# Reading an antibody interface with a DUF3307 protein

Target, a DUF3307 domain-containing protein: MFAEIAFLLYVGHLLADYPFQTDHQAAHKAKCGRQGWTANVTHAATHLLTCGAMLTLGTVLLGWHLPLLPTAGALLWIGVTHGFIDRRWPIAAWMRIARQQGWAAHGGAAHVDQTAHVLALTLAALFLAA

Starting antibody Fv: VH: QVQLQESGPGLVEPSGTLSLTCAVSGGSIIGGHDWTWVRQTPGTGLEWIGEIFYNGETYYNPSLKSRVTISVDKSKNQFSLKLSSVIAADTAAYYCAREDNYYDPFDYWGQGTLVTVSS VL: DIQMTQSPSSLSASVGDRVSITCRASQNIFSYVNWYQQKPGKAPKLLINAASTLQSGVPSRVSGSGSGTDFTLTISSLQSEDFATYYCQQRDDYPITFGQGTKVEIK

Computed backbone of the complex, before any changes:
Amino acid sequence: MFAEIAFLLYVGHLLADYPFQTDHQAAHKAKCGRQGWTANVTHAATHLLTCGAMLTLGTVLLGWHLPLLPTAGALLWIGVTHGFIDRRWPIAAWMRIARQQGWAAHGGAAHVDQTAHVLALTLAALFLAA
Amino acid sequence: QVQLQESGPGLVEPSGTLSLTCAVSGGSIIGGHDWTWVRQTPGTGLEWIGEIFYNGETYYNPSLKSRVTISVDKSKNQFSLKLSSVIAADTAAYYCAREDNYYDPFDYWGQGTLVTVSS
Amino acid sequence: DIQMTQSPSSLSASVGDRVSITCRASQNIFSYVNWYQQKPGKAPKLLINAASTLQSGVPSRVSGSGSGTDFTLTISSLQSEDFATYYCQQRDDYPITFGQGTKVEIK
């Protein structure tokens, strides 16, 4: 059950980050001000919707029985953590603590960023499967 | 550790095109930061020209939008400014800068280059 | 466009003085204000972001405060290296705009 949930959440994540992210959202989701927070919240909401749609498919087609309140909590966790990680400064702060500033300056931040997103999805899947 | 350096002609003829390049060292131009051009005159102070995001999106000051292009050369780790149809009022010190990820200040600046529009 | 109005345009002060520079936005910009210092012939240097957060390497005598429309940069005990021009900058919405600057001069 964990693996089925985790895979469908990962597909939801891919849908929100690639087919459903606009160029404006990608540019502004880490920015401050009206343009920045609108882009961030809209993009995070897309993750909530796509991940929720994938869990719904699992319920309908695979016969899962996911309780409503824990599922809503897991989707909120996914949305909130996605918006937070997309602020870029949290990943930059981690890479400074981990002494990865050289790697961060040469493209490494994207890898640490994706690891953080996948970790958040994995924690949501573990929570729902327990 | 990140350093920015402007380069380009210091003199441009009226109606010509101002063309500047900013070389970035100590970090990748596609490393998750965004890049900006600002100009300064004694009479008008600091004026934001525009910015280019790491994904190639550009946003310009409406006062200059019809004449300005900002672009990135990833292979040279540089970004550039072109301002067409220049007039005397475009005489200014031009700066390139990096935008930080926290509340988007301009945290690293080039030293600036003076561009004069005259015949 | 969001206008940023600084006051005063210039001030004269002595070493050890407390100085304050104000910046007023034409609309609510929350705390999306940055402050820069510029010395003649040099690029601006970031001092404060988000209205009040000191940048690394900026002495603690420099502070920022305010929210909404009114923002203040304060230097509690002016030093010789603090004689410069100071700019506020808003980052709430396009176009990005700066205040007109405040020149801090000796005496």
């Amino acid at each position: 059950m964990f693996a089925e949930i985790a895979f469908l959440l990962y597909v939801g994540h891919l849908l929100a980050d690639y087919p459903f992210q606009t160029d404006h959202q990608a540019a502004h989701k880490a920015k401050c001000g009206r343009q920045g927070w609108t882009a961030n919240v809209t993009h995070a909401a897309t993750h909530l919707l796509t991940c929720g749609a994938m869990l719904t498919l699992g319920t309908v087609l695979l016969g899962w029985h996911l309780p409503l309140l824990p599922t809503a909590g897991a989707l909120l966790w996914i949305g909130v953590t996605h918006g937070f990680i997309d602020r870029r400064w949290p990943i930059a702060a981690w890479m400074r603590i981990a002494r990865q500033q050289g790697w961060a300056a040469h493209g490494g931040a994207a890898h640490v960023d994706q690891t953080a997103h996948v970790l958040a999805l994995t924690l949501a899947a573990l929570f729902l499967a327990a | 550790q990140v350093q920015l350096q402007e380069s380009g002609p210091g003199l441009v003829e009226p109606s010509g095109t101002l063309s500047l390049t900013c070389a970035v060292s100590g970090g990748s131009i596609i490393g998750g930061h965004d890049w900006t051009w600002v100009r300064q005159t004694p009479g008008t102070g600091l004026e934001w020209i525009g910015e280019i995001f790491y994904n190639g999106e550009t946003y310009y000051n409406p006062s200059l939008k019809s004449r300005v292009t900002i672009s990135v050369d990833k292979s040279k780790n540089q970004f550039s400014l072109k301002l067409s149809s220049v007039i005397a009022a475009d005489t200014a010190a031009y700066y390139c800068a990096r935008e930080d990820n926290y509340y988007d200040p301009f945290d690293y600046w080039g030293q600036g280059t003076l561009v004069t529009v005259s015949s | 466009d969001i206008q940023m109005t600084q006051s005063p345009s210039s001030l004269s002060a002595s070493v050890g003085d407390r100085v304050s520079i104000t910046c007023r936005a034409s609309q609510n910009i929350f705390s999306y204000v940055n402050w820069y210092q510029q010395k003649p012939g040099k690029a601006p240097k970031l001092l404060i972001n988000a209205a009040s957060t000191l940048q690394s390497g900026v002495p603690s005598r420099v502070s920022g405060s305010g929210s909404g429309t009114d923002f203040t940069l304060t230097i509690s005990s002016l030093q010789s290296e603090d004689f410069a021009t100071y700019y506020c900058q808003q980052r709430d919405d396009y176009p990005i705009t700066f205040g007109q600057g405040t020149k801090v001069e000796i005496k």

The site includes a helical stretch from D23 to H28, the following residues through W37, and a patch formed by R88, W89 and A92. Antibody residues carry H: or L: for the heavy or light chain, and target residues have no prefix. Numbering is sequential along each chain.

All structures and binding outcomes here are computed, and none has been measured. Each candidate is made from, and compared with, the incumbent, the best design so far.

## The heavy chain around K31 and R88

Problem: What do H:F53Y and H:N101D do to the starting design?

Solution: Predicted affinity falls sharply, and both changes are dropped. In the incumbent, H:F53 in CDR-H2 rests against A27, H28 and K31, while H:N101 in CDR-H3 hydrogen-bonds to R88. The candidate cannot be placed reliably, so contacts cannot show whether the added hydroxyl or the new charge is responsible.

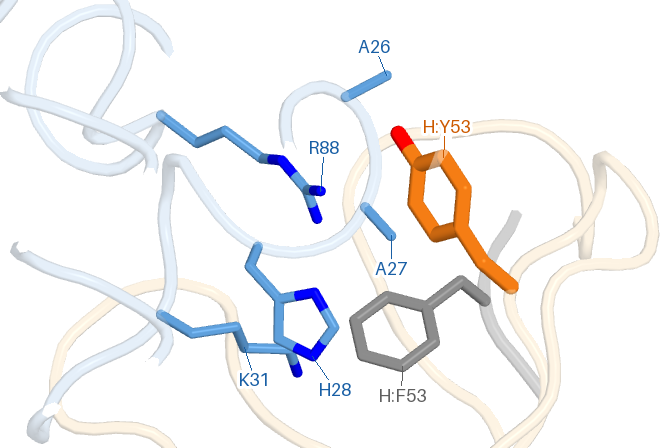
H:F53Y overlaid on the earlier pose near A27, H28 and K31, with the old side chain gray, the new one orange and target residues blue. In every panel, a dashed line is a polar contact in that particular model; the text counts only contacts that most of the models share.

Problem: How does a candidate with H:G32W and H:D104V compare?

Solution: Computed binding holds level, and the incumbent stays. In CDR-H1, tryptophan trades glycine's backbone hydrogen bond to R88 for packing against R88, I91, A109 and D113. Valine gives up aspartate's salt bridge to K31 and hydrogen bond to the C32 backbone. Gains and losses may cancel.

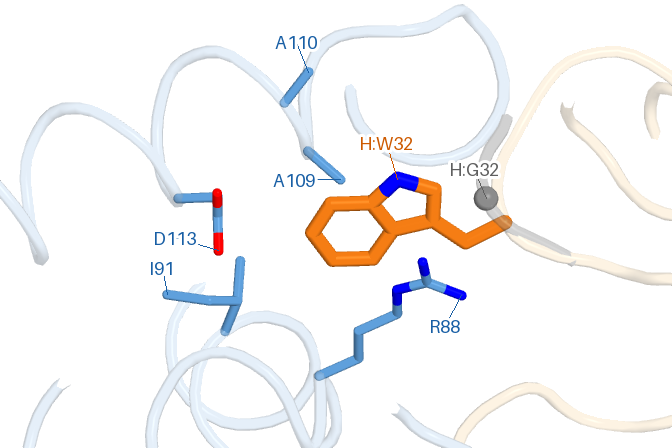
H:G32W beside R88, I91, A109 and D113.

Problem: What follows from H:F53L with H:Y102F?

Solution: Predicted affinity is about the same, so neither is kept. Leucine covers A27, H28 and K31 as phenylalanine did, and H:F102 still lies against W89. Neither the ring at H:53 nor the hydroxyl at H:102 appears essential.

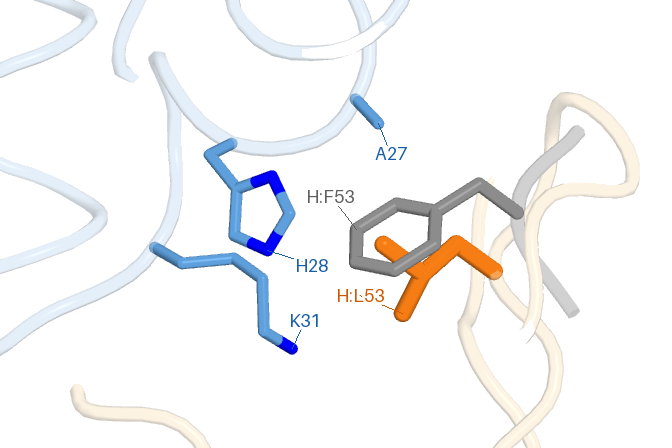
H:F53L with A27, H28 and K31.

Problem: Where do H:D34A and H:Y54W leave the design?

Solution: It roughly ties with the incumbent, which remains. Alanine loses the salt bridges to K31 and R88, while tryptophan keeps tyrosine's contact with R88 and also reaches A26 and A27. The broader packing may offset the lost charge pairing.

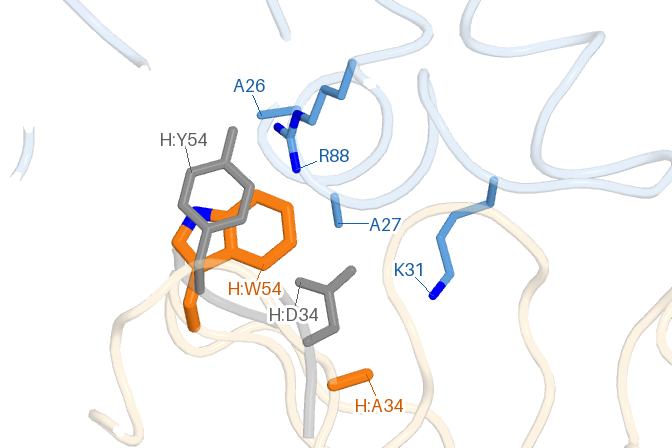
H:Y54W and H:D34A among A26, A27, K31 and R88.

## The light chain and the C32–W37 stretch

Problem: What is the effect of H:Y102R together with L:Y32R?

Solution: The candidate is a far poorer predicted binder and is discarded. H:Y102 lay against W89, while L:Y32 in CDR-L1 covered C32 and G33 and hydrogen-bonded to W37. Two more positive charges may suit this basic site badly, but there is no dependable model of the new contacts.

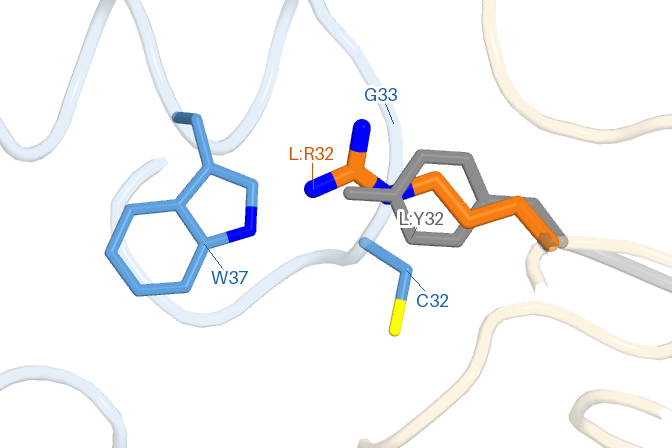
L:Y32R near C32, G33 and W37.

Problem: How do L:D92N and L:D93E, both in CDR-L3, fare?

Solution: Computed binding goes down, so the aspartates stay. Each formed a salt bridge with R34, which their replacements only graze. Asparagine removes a charge and glutamate moves one farther out, suggesting that R34 favors a well-placed carboxylate.

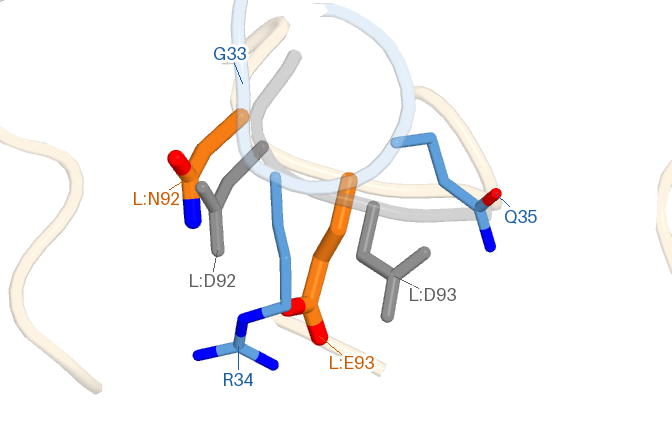
L:D92N and L:D93E beside G33, R34 and Q35.

Problem: What happens with H:F53R and L:D92P?

Solution: This candidate is far inferior by the score and is set aside. Its placement is too uncertain to give contacts. Arginine would bring positive charge to where phenylalanine met K31, and proline could disturb the backbone hydrogen bond between L:D92 and R34. Either might contribute.

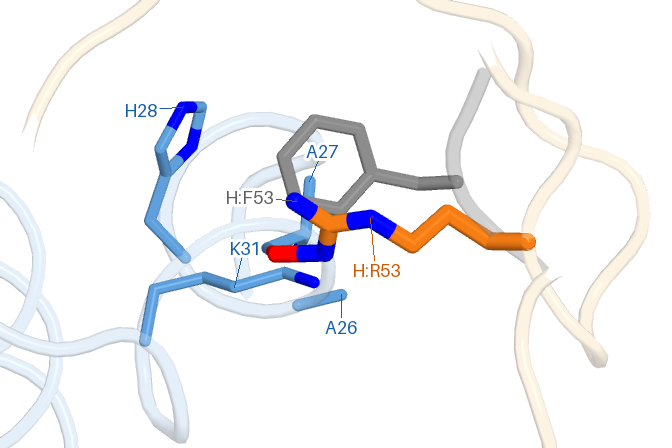
H:F53R near A26, A27, H28 and K31.

Problem: What comes of pairing H:Y54D with L:D92Y?

Solution: Predicted affinity hardly moves, and the incumbent stands. H:D54 loses tyrosine's contact with R88. L:Y92 gives up the R34 salt bridge but keeps the backbone hydrogen bond and lies against G33 and R34, so charge at L:92 seems replaceable when other contacts hold.

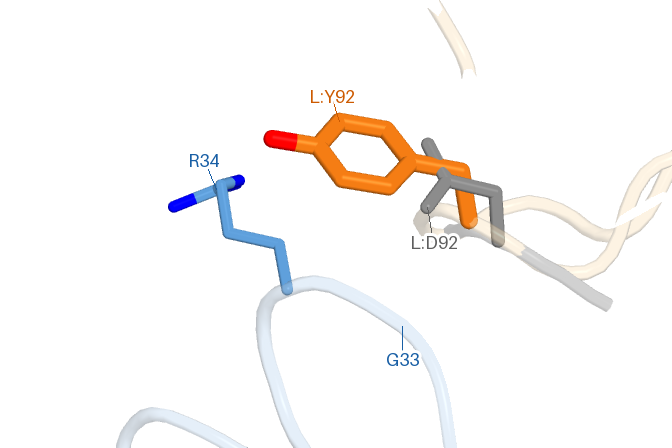
L:D92Y with G33 and R34.

## CDR-H2 and the D23–H28 helix

Problem: How does the design respond to H:Y59V and H:Y102L?

Solution: Computed binding is little changed, and neither is adopted. H:Y59 leaned on H24 and H28, whereas the shorter valine only brushes H28. Leucine preserves the contact with W89, suggesting that an aliphatic side chain can serve at H:102.

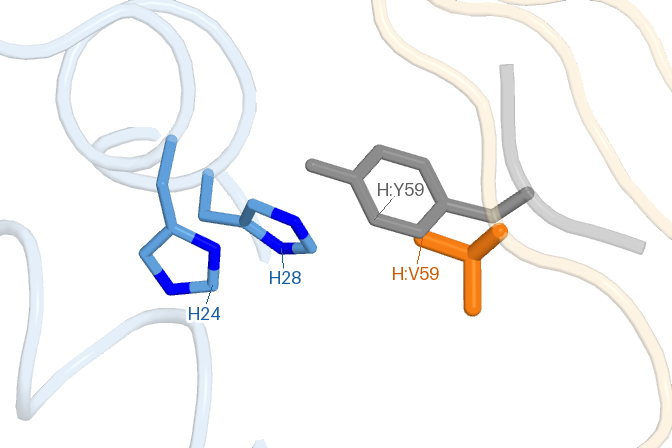
H:Y59V beside H24 and H28.

Problem: What do H:E57Y and H:Y59D do together?

Solution: Predicted affinity rises, and this candidate becomes the incumbent. H:E57 held a negative charge close to D23. Tyrosine removes that charge and extends the packing from D23 and A27 to H24 and H28, while H:D59 replaces ring packing with a hydrogen bond to H28. Relief of repulsion is a plausible reason, though neither change is tested alone.

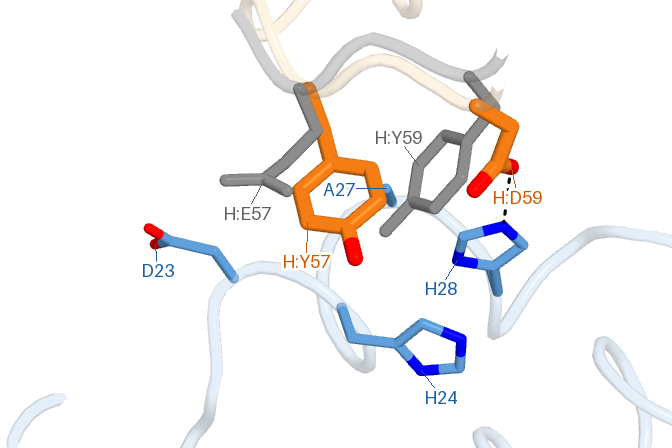
H:E57Y and H:Y59D along D23, H24, A27 and H28.

Problem: How do H:Y57D and H:N101L compare with this incumbent?

Solution: The candidate is about equal by the score and is not kept. Aspartate retains only A27 among tyrosine's partners, while leucine loses the hydrogen bond to R88 but nestles against R88 and W89. That packing and new bonds from H:Y54 and H:N55 to the target backbone may compensate for returning an acid to H:57.

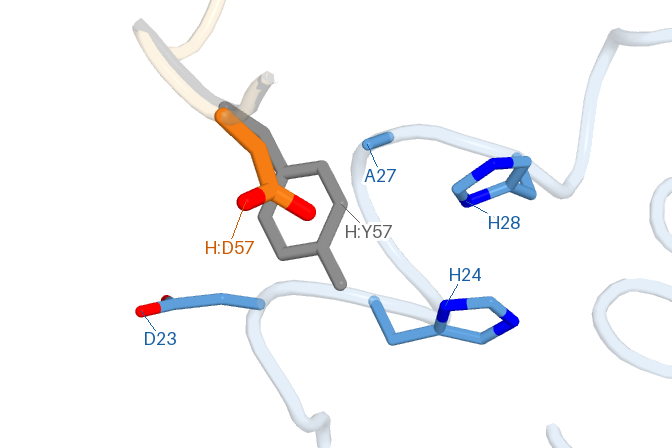
H:Y57D with D23, H24, A27 and H28.

Problem: What results from H:F53H with L:I96Y?

Solution: The candidate is a better predicted binder, and both changes carry forward. Histidine keeps phenylalanine's contacts with A27, H28 and K31, and L:Y96 grazes K31 where isoleucine made no lasting contact. H:E51 gains a salt bridge to K31, although H:D34 loses its bridge to R88. More polar surroundings may suit the lysine, but the credit belongs to the pair.

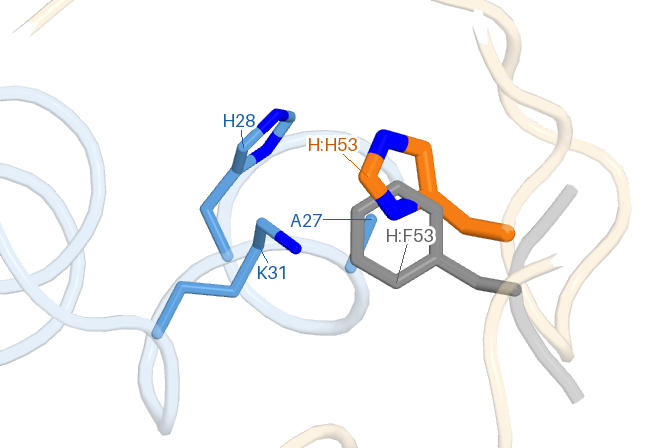
H:F53H beside A27, H28 and K31.

## The R88–A92 patch and the surroundings of K31

Problem: What is the outcome of H:N101F and H:Y102R?

Solution: Computed binding stays about level, leaving the incumbent in place. H:N101 by now only skims A30 and K31, whereas phenylalanine reaches R88, W89 and A92. H:Y102 covered those three, and arginine keeps only W89. One ring appears to take over from the other.

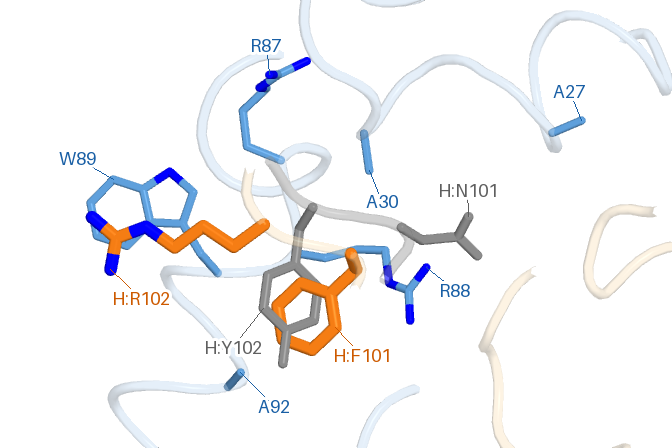
H:N101F and H:Y102R near A30, R88, W89 and A92.

Problem: How does H:H53Q fare alongside H:Y103L?

Solution: Predicted affinity falls, and the pair is dropped. Glutamine hydrogen-bonds to the A27 backbone but loses H28 and K31, and neighboring H:Y54 lets go of A26 and R88. H:L103 touches A92 where tyrosine had no consistent partner, apparently too little to compensate.

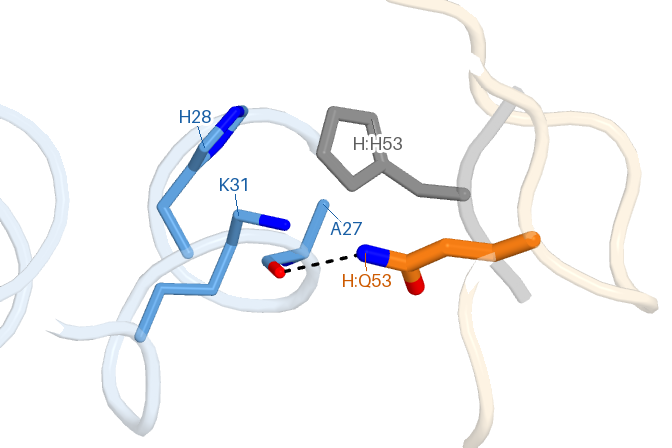
H:H53Q with A27, H28 and K31.

Problem: What happens when H:G32N joins L:Y32F?

Solution: The candidate is a comparable predicted binder, so the incumbent remains. Asparagine rests on R88 in place of glycine's backbone hydrogen bond. Phenylalanine still covers C32 and G33 and meets W37 without a hydrogen bond, so the ring probably matters more than the hydroxyl.

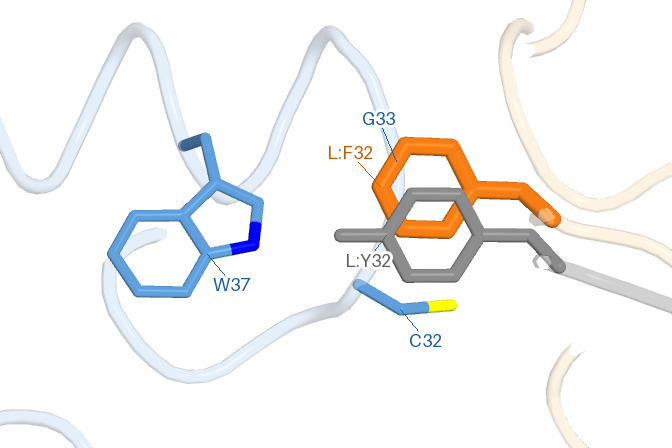
L:Y32F beside C32, G33 and W37.

Problem: Where do H:D34N and H:Y54V lead?

Solution: Computed binding barely shifts, and neither is retained. Asparagine reduces the K31 salt bridge to a glancing contact, and valine loses tyrosine's hold on A26 and R88. New backbone bonds at A27 and C32, from H:H53 and H:D104 respectively, may make up the difference.

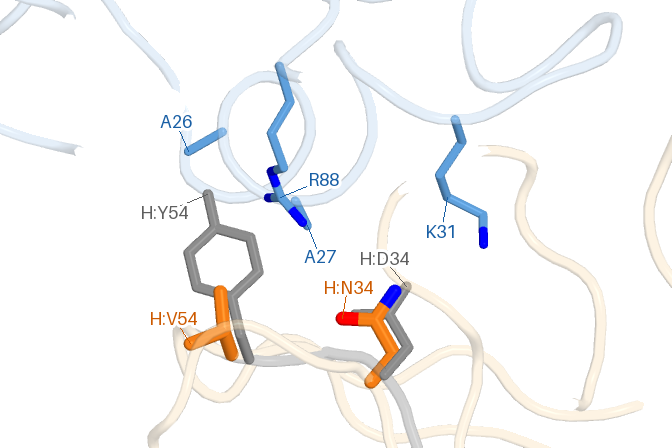
H:Y54V and H:D34N among A26, A27, K31 and R88.

## The whole interface

The best design carries H:F53H, H:E57Y, H:Y59D and L:I96Y. It is a far better predicted binder than the start, with moderate confidence in its modelled interface.

Final sequence: VH: QVQLQESGPGLVEPSGTLSLTCAVSGGSIIGGHDWTWVRQTPGTGLEWIGEIHYNGYTDYNPSLKSRVTISVDKSKNQFSLKLSSVIAADTAAYYCAREDNYYDPFDYWGQGTLVTVSS VL: DIQMTQSPSSLSASVGDRVSITCRASQNIFSYVNWYQQKPGKAPKLLINAASTLQSGVPSRVSGSGSGTDFTLTISSLQSEDFATYYCQQRDDYPYTFGQGTKVEIK

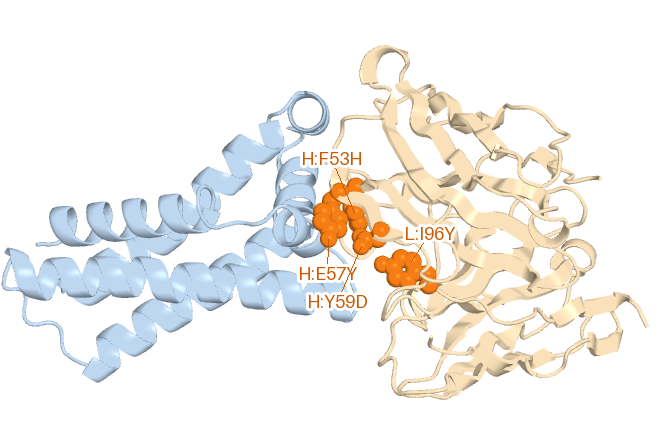
The final complex, with the target pale blue, the binder pale orange and side chains that differ from the start as orange spheres.

Along the D23–H28 helix, the predictions favor a neutral aromatic at H:57 paired with a hydrogen-bonding partner for H28 at H:59. At H:53 they favor a side chain that spans A27, H28 and K31. Phenylalanine and leucine both do, and histidine combined with L:Y96 fares best.

The basic residues meet acidic partners: H:D34, H:E51 and H:E99 for K31, and L:D92 and L:D93 for R34. Losing one charge can be tolerated when other contacts form. The modelled interface also favors a ring at L:32 over C32 and G33, and hydrophobic packing against W89 from H:102 or H:101.

The predictions argue against loosening both aspartate contacts with R34 or placing arginine at L:32 and H:102 together. They also counsel caution with proline at L:92 and with tyrosine, arginine or glutamine at H:53, although each of these appears only alongside a second change.